Editing a minibinder against OpuCC

The target is the glycine betaine/carnitine/choline-binding protein OpuCC from Actinomycetes.

Target sequence: MKRWGILVAGLALLASACGNPLSGGGEGGSTGDIIIGASDVGESSLLAQIYAGALRNVGAHNVTVRPPVGSREVVVKALQDKSLSVVPDYSGNLLRYFDKNTAATTSEDVYAQLKQKTPGGFEVLDQSPAQDKDLLVVGKELAATGVKTFSDLGPRCEDLVMGGPGQWSSRWKDRIKQLYGCEFKEIRTTDTGGPVTVAALKSGDVQVADLFSTSATIASNGFVPLEDDKHMFPAQNIVPLVSRGTLNDAETAALNRVSAALTTEQLTELNVQYTDEKRNAKDIAGEFLRRNGLAAS

Starting minibinder: SDDEDFRRLVRLLEELLRELEEVDPEKARDFRSYYFRHGVYDREEFYAFARRLVRYFSRSPRARYGIKDYILREMRRLLR

Co-folded model of the target and the binder:
Amino acid sequence: MKRWGILVAGLALLASACGNPLSGGGEGGSTGDIIIGASDVGESSLLAQIYAGALRNVGAHNVTVRPPVGSREVVVKALQDKSLSVVPDYSGNLLRYFDKNTAATTSEDVYAQLKQKTPGGFEVLDQSPAQDKDLLVVGKELAATGVKTFSDLGPRCEDLVMGGPGQWSSRWKDRIKQLYGCEFKEIRTTDTGGPVTVAALKSGDVQVADLFSTSATIASNGFVPLEDDKHMFPAQNIVPLVSRGTLNDAETAALNRVSAALTTEQLTELNVQYTDEKRNAKDIAGEFLRRNGLAAS
Amino acid sequence: SDDEDFRRLVRLLEELLRELEEVDPEKARDFRSYYFRHGVYDREEFYAFARRLVRYFSRSPRARYGIKDYILREMRRLLR
């Protein structure tokens, strides 16, 4: 209950009159102040605290983390008008925001096109090997029959029920058929990588589930993620999106070192600490930075 | 303007999700995951998501407990 009061107060700052001076001209973030945004109260807020700690550790002036706003369009506009300096984002989703018709799916292609398509007022820094992307996941029994990849899954799909978010069918049904010859017996709506989907896979109500790469529930339930061998799901590497001109070279290098150090396995662990263990995000971020040699000496 | 209406709809949606977190945190997390992670890529997809949210509360009267009436009323007006 106390944490909701903090979130409410933080979100109210976006609607308050105090926001007006930050939106006036080029005053915000352009001369040493660094204002870090987040798109949600979960993983994005945690990543924002890691960025803030890394920037402070190289001597950045007046680093603040703003309450999350939730909309990529609002976040991108805030970066454009310099009321935000930096936001953690996901490479595939960000690329599609700037280029709706992109066909890029691999980490390399997505990042190369993202660098090309990012408008001139922004800069995308180095991508992390850490990804938060969709996976198809099966139980041990199906995996034991030799199913390791989406290509292995394809011929089996007509006998299998898939569980996922409500828009999975409209987004992926035709694509998975085209790439893998996969037509599921049923595509059942469960939830968005949450406990309903996990329970359905665990009970055998579904044999295939869409879960996220940063979900600790995959390993803890002994589930087996399948390799997306033809890259149907686009890569979603963590990238810093920066308002151009708001970071100096040392600050840019600090964020690039965060990207290089962060792995999907570490991000999974950090999310467990933040979401399940309810640890303070600033403390988690500080420990991550220290463990990875990114703290100030 | 259309941009002003969009920004107002975004603020109302965020307030709605914040209030939903108090009454049904699992459903709030599901909606936030859909919105932030599975790619609400453009304004058209954002409006589709906002309509799904409004429809959820229309069909779930108990879910409206603790949700301020003006939020849903104004969202319906903006989604028209």
């Amino acid at each position: 209950m106390k944490r909701w009061g903090i979130l409410v107060a933080g979100l109210a700052l976006l609607a308050s009159a105090c926001g007006n001076p930050l939106s006036g001209g080029g005053e915000g973030g352009s001369t040493g102040d660094i204002i870090i945004g987040a798109s949600d109260v979960g993983e994005s807020s945690l990543l924002a605290q890691i960025y803030a700690g890394a920037l402070r550790n190289v001597g950045a002036h007046n680093v603040t983390v703003r309450p999350p706003v939730g909309s990529r369009e609002v976040v991108v506009k805030a970066l454009q008008d310099k009321s935000l300096s930096v936001v953690p984002d996901y490479s595939g989703n960000l690329l599609r925001y700037f280029d709706k018709n992109t066909a890029a799916t691999t980490s390399e292609d997505v990042y190369a096109q993202l660098k090309q398509k990012t408008p001139g007022g922004f800069e995308v820094l180095d991508q992390s090997p850490a990804q938060d992307k969709d996976l198809l996941v099966v139980g041990k029994e199906l995996a034991a029959t030799g199913v390791k990849t989406f290509s292995d899954l394809g011929p089996r799909c007509e006998d299998l029920v898939m569980g996922g978010p409500g828009q999975w069918s409209s987004r992926w049904k035709d694509r998975i058929k085209q790439l893998y010859g996969c037509e599921f017996k049923e595509i059942r709506t469960t939830d968005t990588g949450g406990p309903v989907t996990v329970a359905a896979l665990k009970s055998g109500d579904v044999q295939v589930a869409d879960l996220f790469s940063t979900s600790a529930t995959i390993a803890s339930n002994g589930f087996v993620p399948l390799e997306d061998d033809k890259h149907m799901f686009p890569a979603q590497n963590i990238v810093p999106l920066v308002s151009r001109g708001t970071l100096n070279d040392a600050e840019t290098a600090a964020l690039n070192r965060v990207s290089a150090a962060l792995t999907t396995e570490q991000l999974t662990e950090l999310n467990v600490q933040y979401t399940d263990e309810k640890r303070n995000a600033k403390d988690i971020a500080g420990e991550f930075l220290r463990r990875n040699g990114l703290a100030a000496s | 303007s259309d941009d002003e209406d969009f920004r107002r709809l975004v603020r109302l949606l965020e307030e709605l999700l914040r209030e939903l977190e108090e009454v049904d945190p699992e459903k709030a997390r599901d909606f936030r995951s859909y919105y932030f992670r599975h790619g609400v890529y453009d304004r058209e997809e954002f409006y589709a998501f906002a309509r799904r949210l409004v429809r959820y509360f229309s069909r779930s009267p108990r879910a409206r407990y603790g949700i301020k009436d003006y939020i849903l009323r104004e969202m319906r007006r903006l989604l028209r």

All structures and binding effects here are computed predictions, and experiments might show something different.

1. What D3F and E26R do, basically, is reduce predicted binding. In the starting design, binder Asp3 on helix 1 has no lasting contact with the target, and Glu26 on helix 2 only grazes target Pro195. The mutant cannot be placed reliably on the target, so its new contacts are unknown, and the sparse old ones do not explain the loss. The starting design remains the current lead.

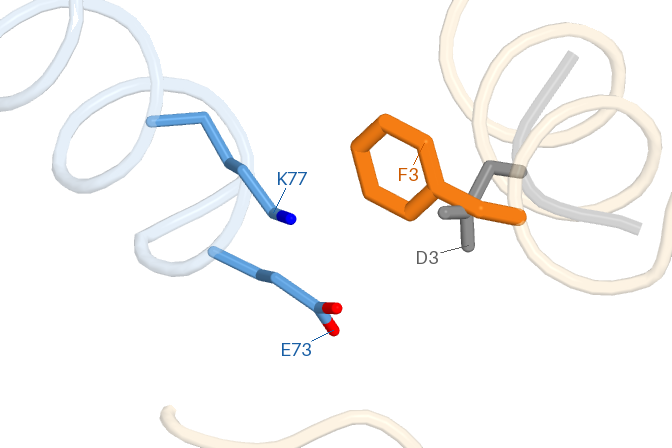
D3F is shown with target Glu73 and Lys77, with the old side chain in gray, the new one in orange and target residues in blue. These views use one predicted model apiece and draw its polar contacts as dashes; the description keeps to bonds found in a majority of the models.

2. In the E26K and R37S mutant, predicted recognition of the target is poorer than in the current lead. Binder Arg37, on helix 2, forms a salt bridge with target Asp132, rests against Phe212 and hydrogen-bonds through its backbone to Asn93. Serine has neither the charge nor the reach for that salt bridge. This is a plausible cause, but the mutant's placement is uncertain and the charge reversal at position 26 may contribute. Neither edit is kept.

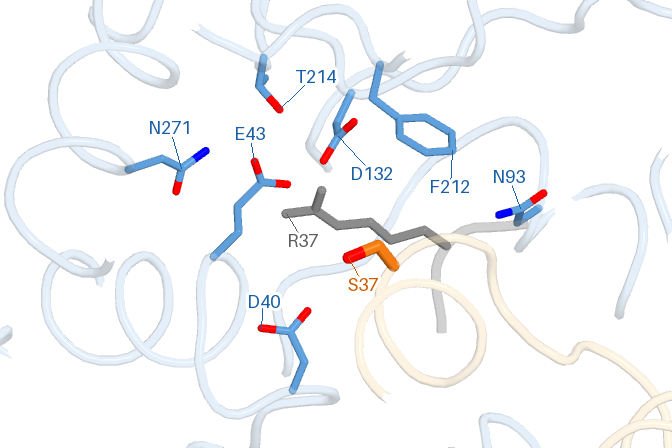
R37S is shown with target residues including Asn93, Asp132 and Phe212.

3. R18W, F36L and R43I, applied together, yield a looser predicted binder. Binder Phe36 on helix 2 lies against target Ser39, while binder Arg18 and Arg43 have no regular partners across the interface. Leucine may fit the phenylalanine's site less well, but with three edits and no dependable model of the complex, the cause stays open. The edits are dropped.

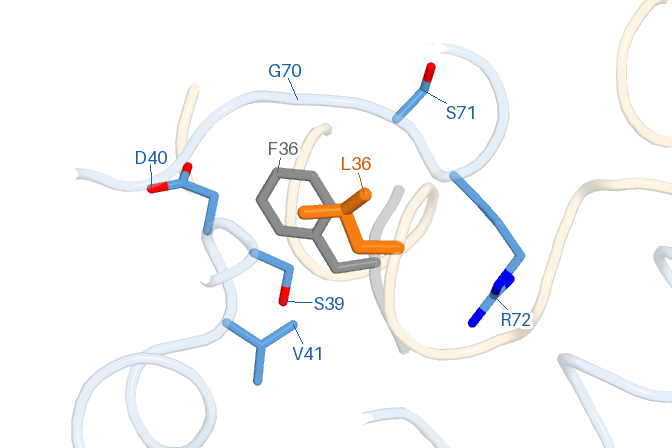
F36L is shown with target Ser39 to Val41 and Gly70 to Arg72.

4. What F6K and R37T produce is much weaker predicted binding. Binder Phe6 on helix 1 touches target Glu73 in the current lead, so both edits alter the interface, and no reliable arrangement emerges for the mutant. Threonine, like serine, is short and neutral, which again suggests that target Asp132 needs a long, positive partner. Losing the ring at position 6 may add to the cost. The current lead stands.

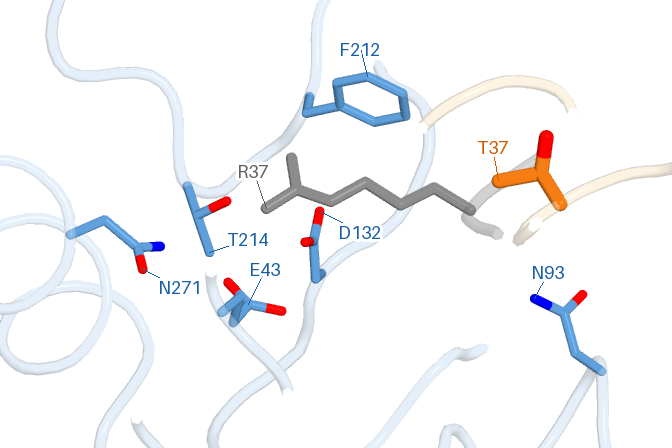
R37T is shown with the mutant laid onto the earlier design's pose, near target Asn93, Asp132 and Phe212.

5. What E22S and Y41F do is lower predicted affinity. Binder Glu22 has no persistent target contact. Binder Tyr41, in the loop after helix 2, lies against target Asn93 and Arg96 and hydrogen-bonds to Asn93. Phenylalanine keeps the ring but lacks the hydroxyl, so that polar group may matter, although the mutant's position is too uncertain to check. Both edits are discarded.

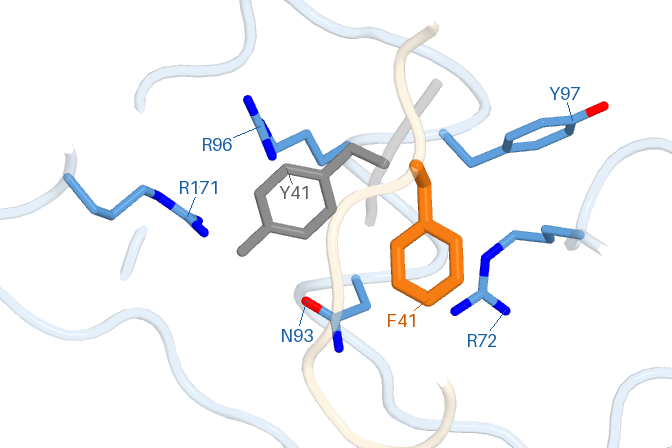
Y41F is shown with target residues including Asn93, Arg96 and Arg171.

6. In the R37K and R80E mutant, predicted recognition improves over the current lead. Binder Lys37 preserves the salt bridge to target Asp132, the backbone bond to Asn93 and the contact with Phe212, and it also packs against Tyr90. Lysine seems to supply the same charge in a slimmer shape that suits these aromatic neighbors. Elsewhere, binder Arg32 comes up against target Asp40, while binder His38 loses its hydrogen bond to target Asp134. Position 80 stays out of steady contact, making R37K the likelier cause, though it is not tested alone. Both edits carry forward.

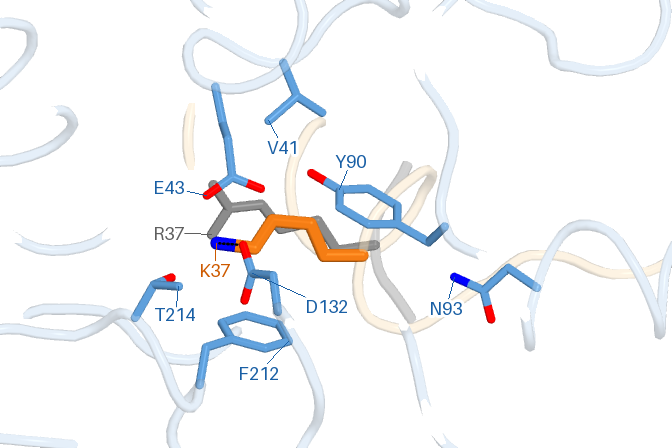
R37K is shown with target residues including Tyr90, Asn93, Asp132 and Phe212.

7. R7M and S33N, applied to this new lead, yield a tighter predicted binder. On helix 1, binder Met7 settles against target Glu73, whereas Arg7 had no stable partner. On helix 2, Asn33 keeps serine's contact with target Thr192, and its larger side chain also reaches Phe212. The whole binder shifts: its Glu14 hydrogen-bonds to target Ser71, its His38 regains the bond to Asp134, and its Asp42 loses a salt bridge to Lys100. The gain could come from either side chain or from the repositioning. This mutant becomes the current lead.

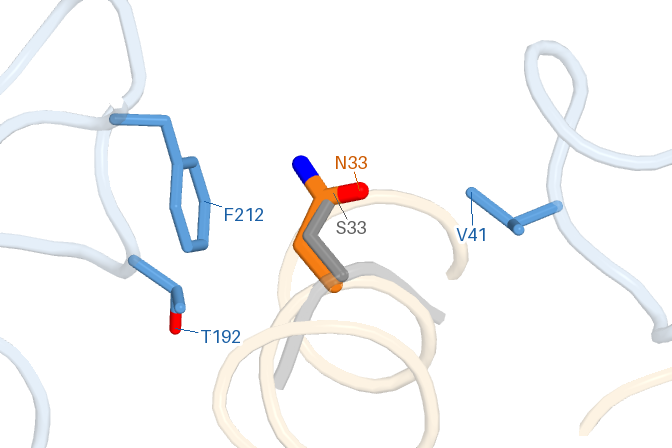
S33N is shown with target Val41, Thr192 and Phe212.

8. What Y34N and F36I produce is far weaker modelled binding. Binder Tyr34 covers target Pro165, Gln167 and Thr192 and hydrogen-bonds to Gln167. Binder Phe36 sits between two target loops, touching Ser39 to Val41 on one and Gly70 and Ser71 on the other. Removing both rings probably strips much of the packing from helix 2, though the mutant gives no trustworthy structure to confirm it. The pair is set aside.

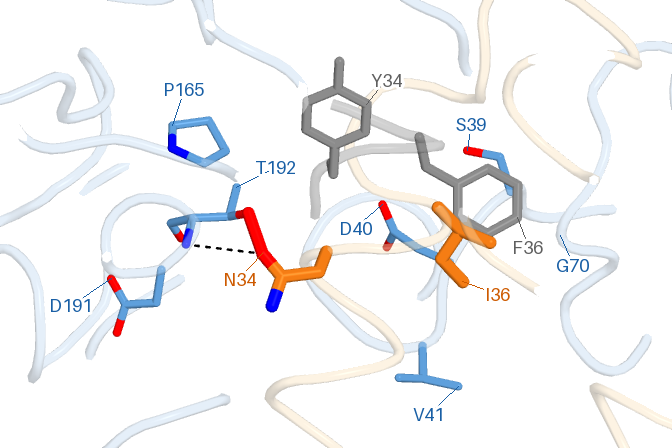
F36I and Y34N are shown with target residues including Ser39, Val41, Pro165 and Thr192.

9. What D3E, E14D and F36I do is boost predicted binding. Binder Ile36 keeps most of phenylalanine's packing, and its backbone now hydrogen-bonds to target Arg72 and Asn93. The shorter Asp14 on helix 1 retains hydrogen bonding to target Ser71, although it lies near the like-charged target Asp40. Binder Arg18 gains a bond to the backbone of target Val69, and position 3 still has no steady partner. No single edit can take the credit, and all three carry forward. Because isoleucine is tolerated here, Y34N becomes the main suspect in mutant 8.

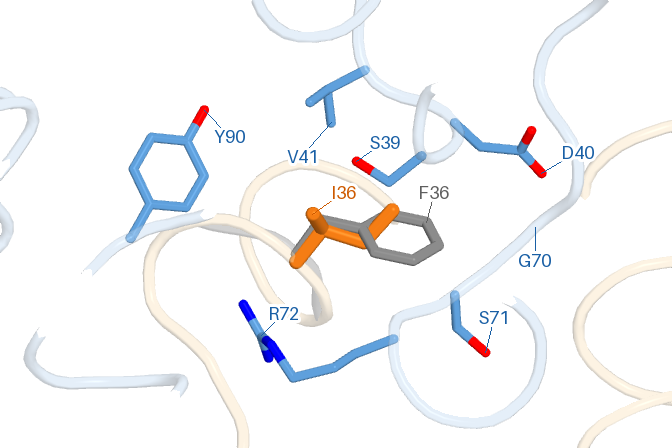
F36I is shown with target residues including Ser39, Val41, Ser71 and Arg72.

10. In the Y41F and L78I mutant, predicted recognition is far poorer than in the current lead. Binder Tyr41 nestles against target Arg96, Arg171 and Trp172, whereas Phe41 merely brushes Tyr97. Binder Met7 also leaves target Glu73. Position 78, on helix 4, makes no lasting contact in either form. Y41F has now accompanied a loss in two backgrounds, suggesting that a wholly nonpolar ring suits this arginine-lined patch poorly. Neither edit is kept.

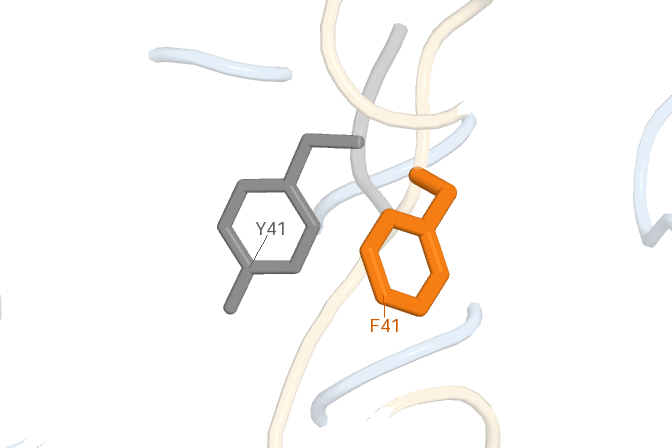
Y41F is shown with the old binder laid onto the new pose, where no target residue is close enough to be drawn.

11. R32K and Y41H yield a binder predicted to be about equivalent to the current lead. Binder Lys32 on helix 2 maintains arginine's salt bridge to target Asp40. Binder His41 gives up tyrosine's packing against target Arg171 and Trp172, but stays on Arg96 and hydrogen-bonds to Asn93. Binder Arg18, meanwhile, loses its links to target Asp40 and Val69. A smaller ring appears acceptable at position 41 if it can hydrogen-bond. With no clear gain, the current lead is retained.

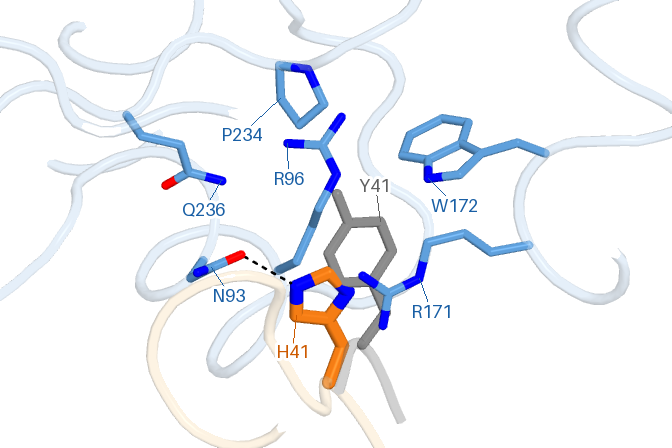
Y41H is shown with target residues including Asn93, Arg96, Arg171 and Trp172.

12. What Y35D and F46K produce is tighter predicted binding. On helix 3, binder Phe46 has no steady target contact, but Lys46 forms a salt bridge with target Glu73. On helix 2, Asp35 gives up tyrosine's hydrogen bonds to target Ser71 and Glu73 and puts a negative charge near Glu73, which looks unfavorable. Binder Tyr41 also gains a hydrogen bond to target Arg171. The new lysine may outweigh or offset the repulsion, but the edits are never separated. Both enter the current lead.

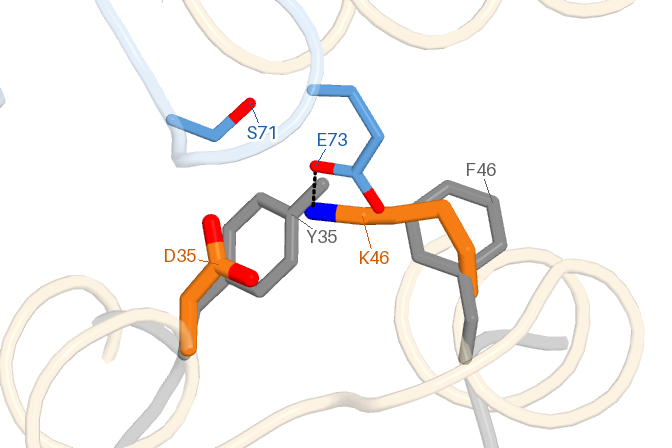
Y35D and F46K are shown with target Ser71 and Glu73.

13. What D14N and D42S do, basically, is leave predicted binding as it was. Neutral Asn14 removes the binder's like charge near target Asp40 and still bonds to the side chain of Ser71, though no longer to its backbone. In the loop, binder Asp42 has by now recovered its salt bridge with target Lys100, and Ser42 loses that contact. Relief at one site may cancel the loss at the other, or both effects may be small. The edits are not adopted.

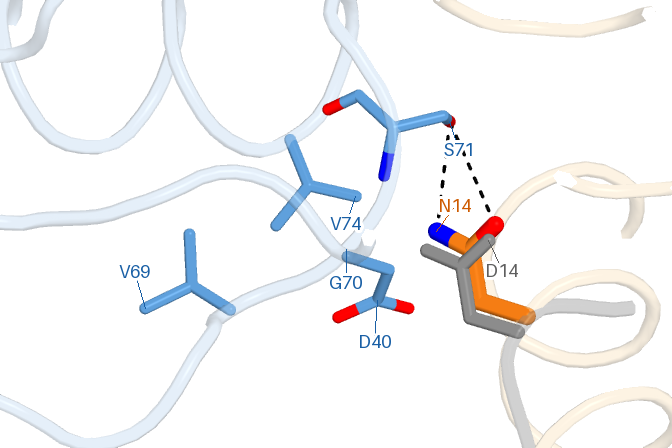
D14N is shown with target residues including Asp40, Gly70 and Ser71.

14. In the V10Q and Y41L mutant, predicted recognition is poorer than in the current lead. Binder Gln10 on helix 1 keeps valine's contact with target Glu73 and adds a hydrogen bond to Ser71, but binder Phe6 and Met7 come away from Glu73. Binder Leu41 only skims target Glu73 and Arg171, where tyrosine lay against Asn93, Arg96 and Arg171 and bonded to the last. This fits a preference for a polar ring at position 41, although the changes along helix 1 may share the blame. Both edits are dropped.

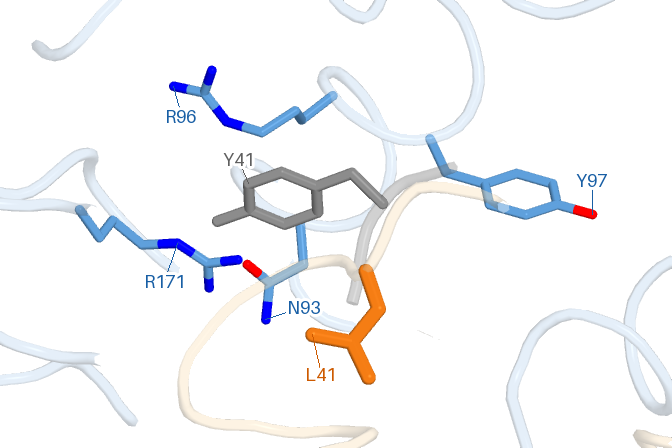
Y41L is shown with target Asn93, Arg96, Tyr97 and Arg171.

The best design overall is mutant 12, which carries D3E, R7M, E14D, S33N, Y35D, F36I, R37K, F46K and R80E. It is predicted to bind far better than the starting design, and its interface is modelled with confidence.

Final sequence: SDEEDFMRLVRLLDELLRELEEVDPEKARDFRNYDIKHGVYDREEKYAFARRLVRYFSRSPRARYGIKDYILREMRRLLE

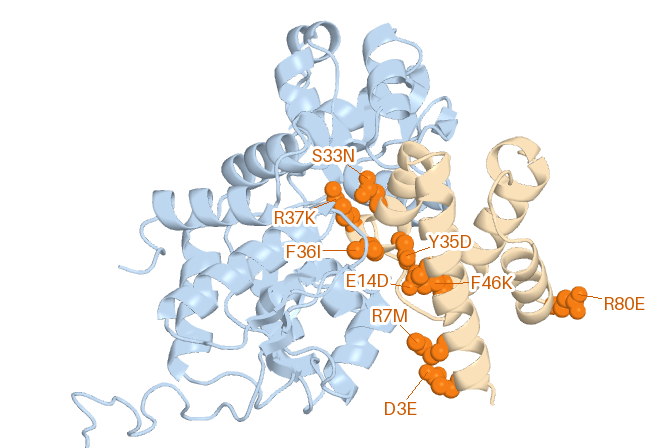
The whole final complex is shown with the target in pale blue, the binder in pale orange and side chains that differ from the start as orange spheres.

The predictions favor an interface built on binder helix 2 and the loop after it. Position 37 appears to need a long, positive side chain, with lysine reaching target Asp132 alongside Tyr90 and Phe212. Position 41 does best with a ring that can hydrogen-bond, either tyrosine or histidine, near target Asn93 and Arg96. Isoleucine or phenylalanine at 36 fits between the target loops, while Asn33 and Tyr34 cover the region around target Thr192. Binder Asp30 and His38 supply hydrogen bonds but are never varied.

Around this core, the favored designs meet the target's acids with positive charges: binder Arg18 and Arg32 at Asp40, and binder Lys46 at Glu73. Helix 1 adds nonpolar packing against Glu73 from positions 6, 7 and 10, and a hydrogen-bonding partner for target Ser71 at position 14. Since every mutant combines edits, these preferences are inferences. On that footing, the predictions argue against short neutral residues at 37, purely nonpolar residues at 41 and, more tentatively, losing the ring at 34 or placing a positive charge at 26.